Client: The target is a zinc-ribbon domain-containing protein from Oscillospiraceae: MAMNNCPRCGKQIPDAVQACPGCGYVLEEYKVTVQGRHSSAATAVAALREVCGYTPDRAAQVLNAMPEVVYTTAALEEAVHMAQLLSDAGFDVALYGKEGQVCFQRDLKD

The starting minibinder is: SSVVARISRILIAENEGKLSENFQAIFLFYSYRLYRKYKKQGLSDEEIEEKILSIGRDMVKKGYHGKSPEEIEAEFEKILN

A model of the two together, with the target as the first chain:
């Protein structure tokens, strides 16, 4: 059985597991993170509420804890679409692959 | 859009096992931007599919699927602008 390292915590784990037993990182799904914001806090909260469906409290929590995973999916197309929406809403975004490596990163410079 | 998802699936299927996740993600990202650009120019969904798929096929033919993310993005930025 092939072994990999968990992309979040580094623990060595078997390829076949769905989640890291050490930290709970889900290995079979793409993950979209927000890395930073380029708008006011109020605008960023509104964007997370609109795009991710968060309550105001959850949106604020995310902004204070970036980089933060805000979306997971098994479908690459869905992950990229979410990353596109968040990038359009003024966030720096990263998309992590099923093995935890960065597949895509977009940092805004404005 | 379902057009971009369809384009991506076609390109991935015809290149099974050879397209990196980096290339797939970047191609999808720029496909959304190209779709918006061509739609604004008045192209139909069928015309947009042909153009974006042609771009993807050309980049694979030129070996961009084996290049760095920065190189892939730079080529797409030229095409987008």
């Amino acid at each position: 059985m092939a072994m990999n390292n968990c992309p979040r915590c580094g623990k060595q784990i078997p390829d076949a597991v769905q989640a890291c037993p050490g930290c709970g990182y889900v290995l079979e799904e793409y993950k979209v993170t927000v890395q930073g914001r380029h708008s006011s806090a109020a605008t960023a909260v509104a964007a997370l509420r609109e795009v991710c469906g968060y309550t105001p409290d959850r949106a604020a929590q995310v902004l204070n804890a970036m980089p933060e995973v805000v979306y997971t999916t098994a479908a690459l197309e869905e992950a990229v679409h979410m990353a596109q929406l968040l990038s359009d809403a003024g966030f720096d975004v990263a998309l992590y692959g099923k093995e935890g490596q960065v597949c895509f990163q977009r940092d805004l410079k404005d | 859009s379902s057009v971009v998802a369809r384009i991506s699936r076609i390109l991935i299927a015809e290149n099974e096992g050879k397209l990196s996740e980096n290339f797939q993600a970047i191609f999808l990202f720029y496909s959304y931007r190209l779709y918006r650009k061509y739609k604004k120019q008045g192209l139909s969904d069928e015309e947009i599919e042909e153009k974006i798929l042609s771009i993807g096929r050309d980049m694979v033919k030129k070996g961009y699927h084996g290049k760095s993310p920065e190189e892939i993005e730079a080529e797409f930025e030229k095409i987008l602008n």

Where do they meet?

Consultant: The binder's second helix lies against a target helix spanning L76 to D88 and a target strand carrying C103 to R106. Binder F29 sits between them, touching target Q84, S87, F104 and R106. All structures and binding effects here are computed, not measured.

Client: What does the first step, A25→L + F29→Y, do?

Consultant: It is predicted to weaken binding greatly. Binder A25 lightly touches target L76, V80, C103 and F104, so leucine may crowd that spot, while tyrosine adds a hydroxyl nearby. No reliable complex emerges, and neither mutation can be blamed alone.

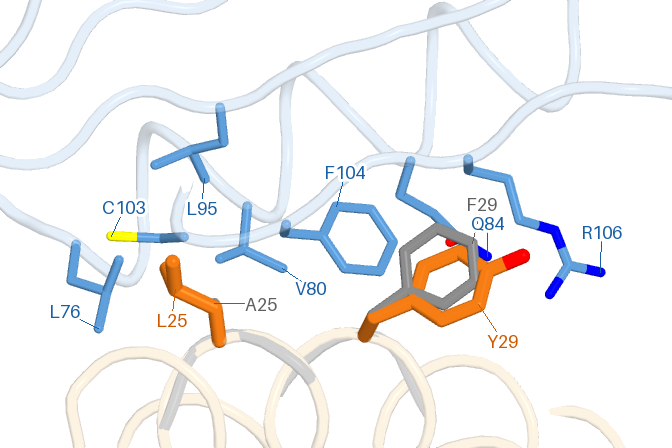
A25→L + F29→Y laid onto the earlier pose near target V80, F104 and R106, with old side chains gray, new ones orange and target residues blue. Throughout, dashed lines are the polar contacts of just the one model drawn; the text counts only contacts that most of the models share.

Client: And E21→Y + N22→Y?

Consultant: The calculation disfavors the pair. Binder E21 hydrogen-bonds to target Y30 and Q101, and both original residues rest against target C103. Two bulky rings may not fit there, though the variant's placement is uncertain.

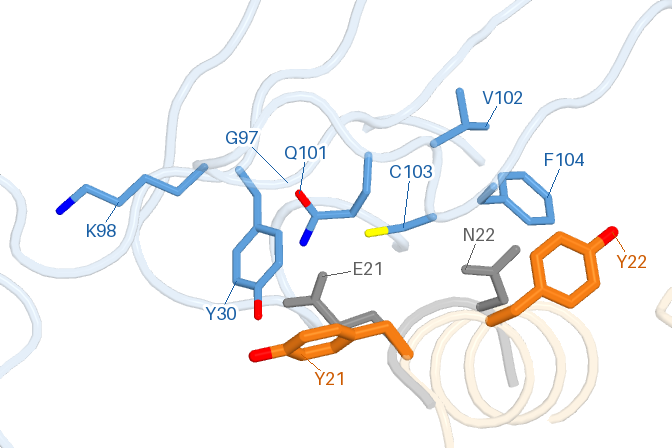
E21→Y + N22→Y beside target Y30, Q101 and C103.

Client: What about F29→H?

Consultant: It is predicted to impair binding severely, leaving no dependable pose. Histidine is smaller and more polar than phenylalanine, and probably fills the space beside target F104 poorly.

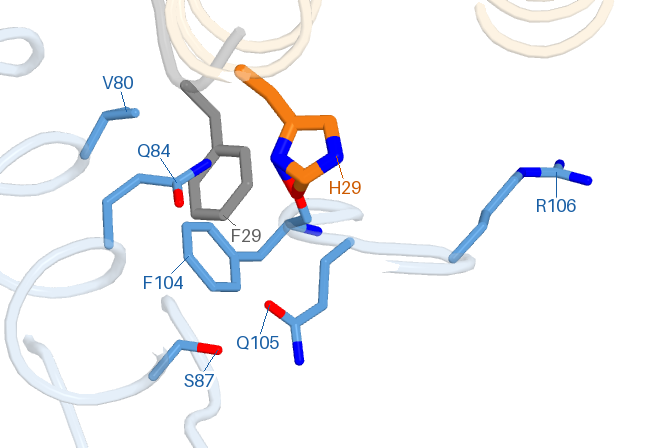
F29→H near target Q84, S87, F104 and R106.

Client: How does R33→L + R36→K fare?

Consultant: It is predicted to improve binding and becomes the current lead. Binder R33 pairs with target D88 but sits near the positive target R106. Leucine gives up that salt bridge, perhaps relieving repulsion, while binder K36 preserves the other bridge to D88. Elsewhere, binder R9 gains a bridge to target E77, and binder Y30 loses its hydrogen bond to target R106.

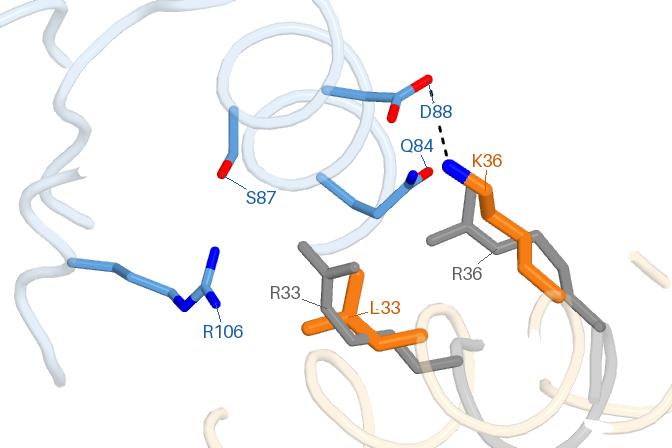
R33→L + R36→K beside target Q84, D88 and R106.

Client: What comes of Q24→F + A25→S?

Consultant: This is computed to be highly unfavorable. In the current lead, binder Q24 grazes target L76 and binder A25 nestles against target F104. The variant cannot be placed reliably. Position 25 may need something both small and nonpolar, but neither leucine nor serine is tested alone.

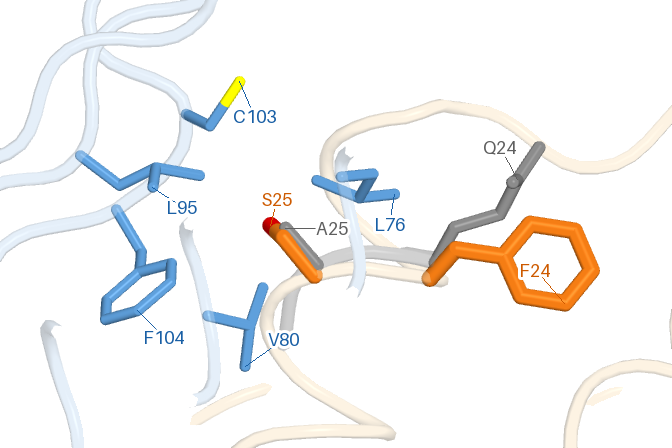
Q24→F + A25→S laid onto the earlier pose near target L76, V80 and F104.

Client: And E77→K, on the binder's fourth helix?

Consultant: It is predicted to diminish binding. The glutamate forms a salt bridge with target R106, whereas lysine finds no lasting partner, plausibly because it shares the arginine's charge.

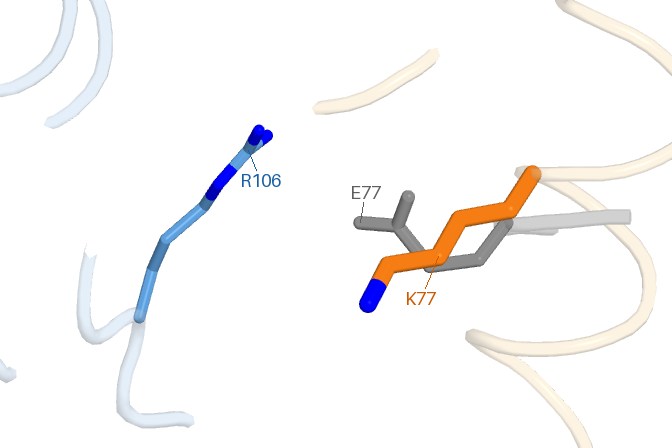
Binder E77→K near target R106.

Client: What happens with E21→P + Y30→F in the binder?

Consultant: That step is disfavored by the calculation. Proline loses the glutamate's hydrogen bonds to target Y30 and Q101, while either ring at binder position 30 only brushes target R106. New hydrogen bonds from binder N22 and Y32 to the target backbone apparently do not compensate.

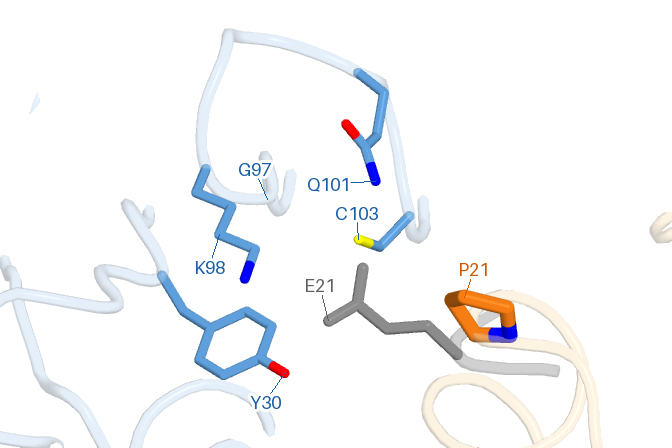
E21→P beside target Y30, Q101 and C103.

Client: How about I26→M + L28→D?

Consultant: Together they are predicted to weaken binding sharply. Binder I26 normally leans on target F104, and binder L28 on target L76, E77 and V80. The variant docks differently, with methionine against target A41, A42 and V45 and aspartate near the similarly charged target D57. A charge probably suits the original greasy patch poorly.

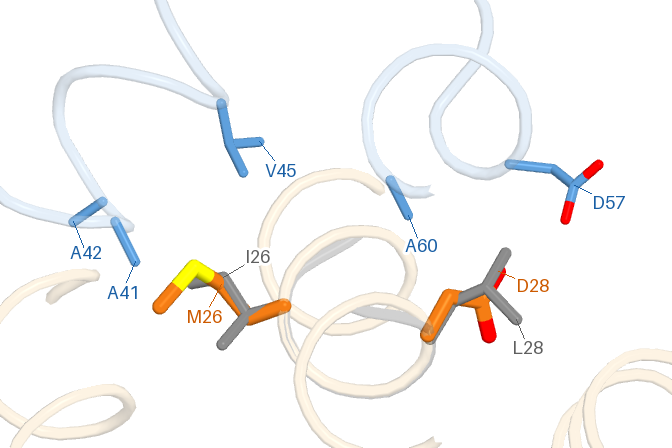
I26→M + L28→D near target A41, A42, V45 and D57, with the old binder laid onto the new pose.

Client: What does A5→E do on the first helix?

Consultant: It is predicted to boost binding greatly and joins the current lead. Alanine scarcely reaches target E77, whereas glutamate lies against it. That brings two negative charges together, so the local contact does not readily explain the gain. Hydrogen bonds appearing elsewhere may contribute: binder Y30 to target R106, and binder E73 to the backbone of target Q105.

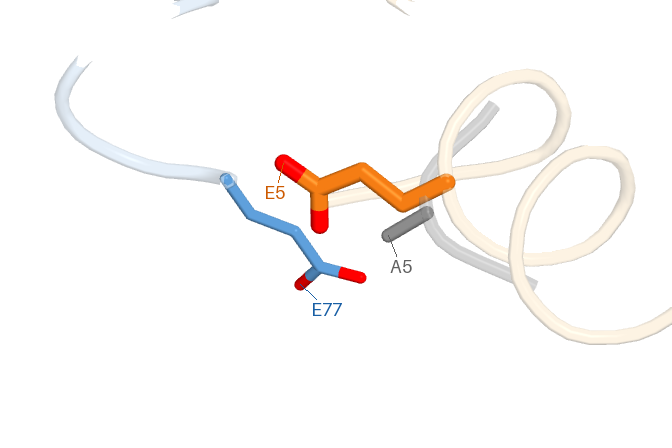
A5→E beside target E77.

Client: And K36→R + P69→Y?

Consultant: The calculation strongly disfavors this step. Either base at binder position 36 pairs with target D88. On the fourth helix, tyrosine trades proline's faint touch on target C103 for packing against target F104 and Q105, and binder E73 loses its hydrogen bond to Q105. The ring may be nudging that helix aside.

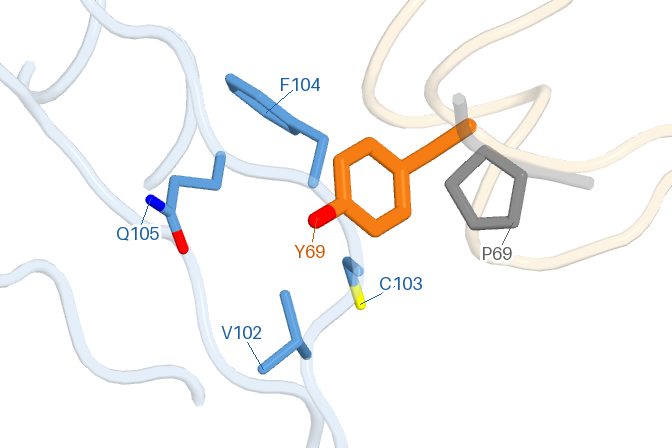
P69→Y near target C103, F104 and Q105.

Client: What is the result of L33→E + E73→Q?

Consultant: It is predicted to strengthen binding, and both mutations enter the current lead. Where leucine made little contact, binder E33 hydrogen-bonds to target Q84 and forms a salt bridge with target R106, which may outweigh its closeness to the acidic target D88. Binder Q73 keeps the bond to the target Q105 backbone, although packing against target F104 goes, as does binder Y30's bond to R106. The two contributions cannot be separated.

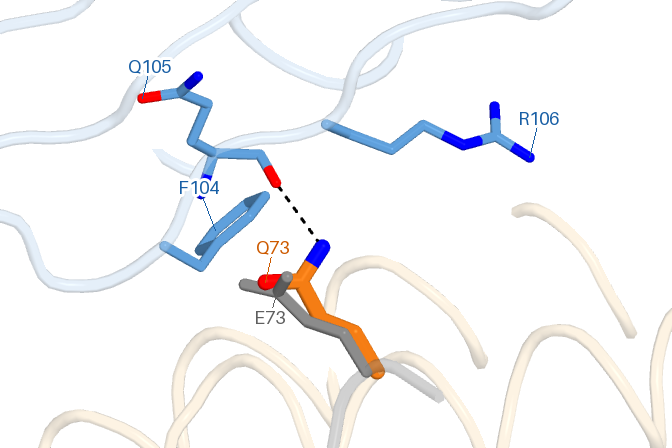
E73→Q beside target F104, Q105 and R106.

Client: How does F29→Q fare?

Consultant: It is computed to be very unfavorable. In the current lead, the phenyl ring is surrounded by target V80, A83, Q84, S87, F104 and R106. With glutamine, no convincing complex forms, suggesting again that this pocket wants a hydrophobic ring.

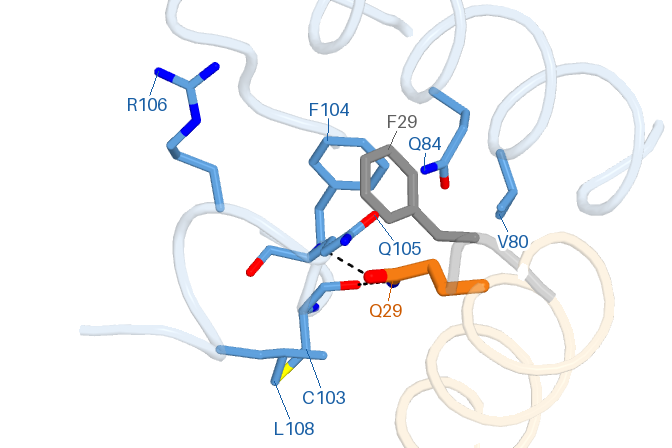
F29→Q near target V80, Q84, F104 and R106.

Client: What about I26→L?

Consultant: Predicted binding is essentially unchanged, so the current lead keeps isoleucine. Both side chains rest on target F104, which seems to accept either shape, although binder E21 and N22 lose their packing against target C103.

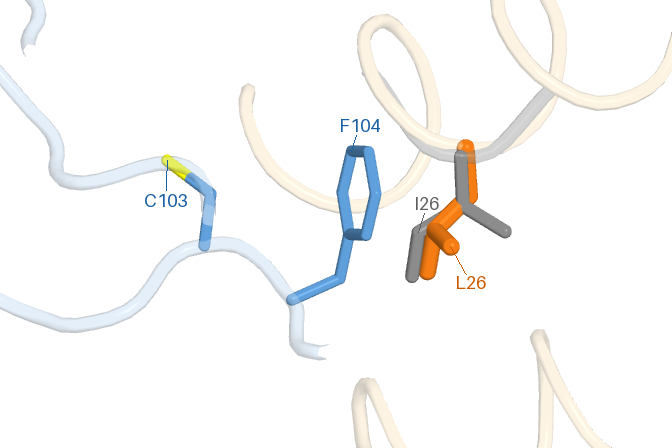
I26→L beside target C103 and F104.

Client: And E5→D + Q73→H?

Consultant: This pair is predicted to diminish binding markedly. The shorter aspartate hardly reaches target E77, and histidine leans on target R106 instead of hydrogen-bonding to the backbone of target Q105. Either loss could matter.

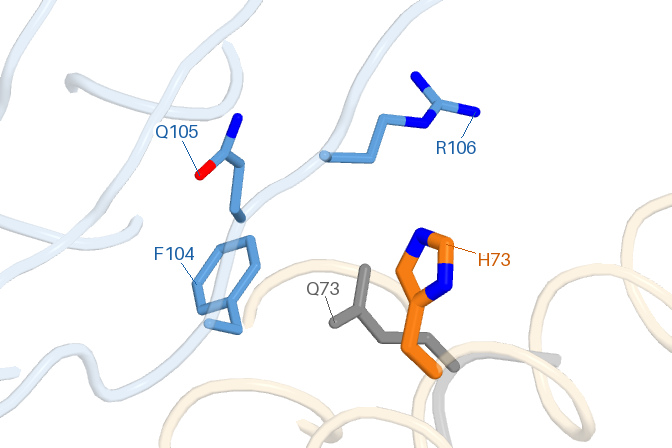
Q73→H near target F104, Q105 and R106.

Client: What does Y32→F + P69→V do?

Consultant: It is predicted to impair binding. Phenylalanine keeps the tyrosine's contacts with target H81 and Q84 and adds target V80, while valine meets target F104 in place of proline's light touch on target C103. These contacts do not explain the decline.

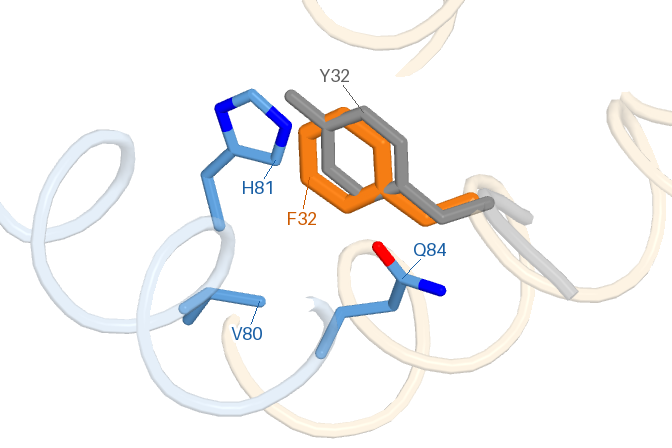
Y32→F beside target V80, H81 and Q84.

Client: How about E5→F + F29→Y?

Consultant: It is heavily disfavored by the calculation. Binder position 5 still touches target E77. Binder Y29 stays in the pocket and hydrogen-bonds to target S87 and R106, but loses contact with target A83, and binder E33 loses its links to target Q84 and R106. The hydroxyl may compete with that network, though the other mutation could also contribute.

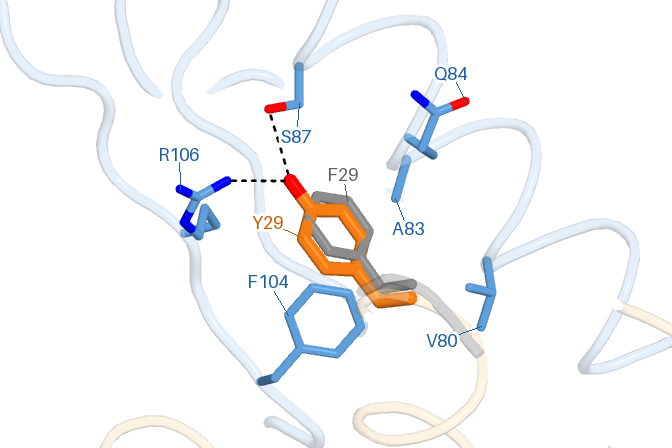
F29→Y among target A83, Q84, S87, F104 and R106.

Client: Which design comes out best overall?

Consultant: The one carrying A5→E + R33→E + R36→K + E73→Q, which is predicted to bind far better than the start: SSVVERISRILIAENEGKLSENFQAIFLFYSYELYKKYKKQGLSDEEIEEKILSIGRDMVKKGYHGKSPEEIQAEFEKILN

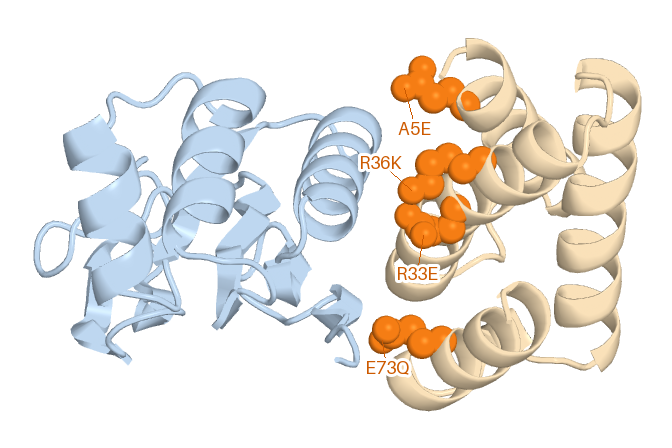
The whole final complex, with the target pale blue, the binder pale orange and side chains that differ from the start as orange spheres.

Client: So what does this target want from a binder?

Consultant: The predictions favor a nonpolar core on the binder's second helix: phenylalanine at 29 and isoleucine or leucine at 26, both against target F104. Binder A25, L28 and Y32 also look worth keeping, though that evidence comes from paired mutations.

Around the core, they favor matched polar partners: binder E21 for target Y30 and Q101, binder E33 and E77 for target R106, binder K36 for target D88, and a hydrogen bond from binder position 73 to the target Q105 backbone. Glutamate at binder position 5 is strongly favored, for unclear reasons.

They argue against polar replacements for binder F29 and positive charge facing target R106. More tentatively, they discourage charge at binder position 28 and extra bulk at 21, 22, 25 or 69.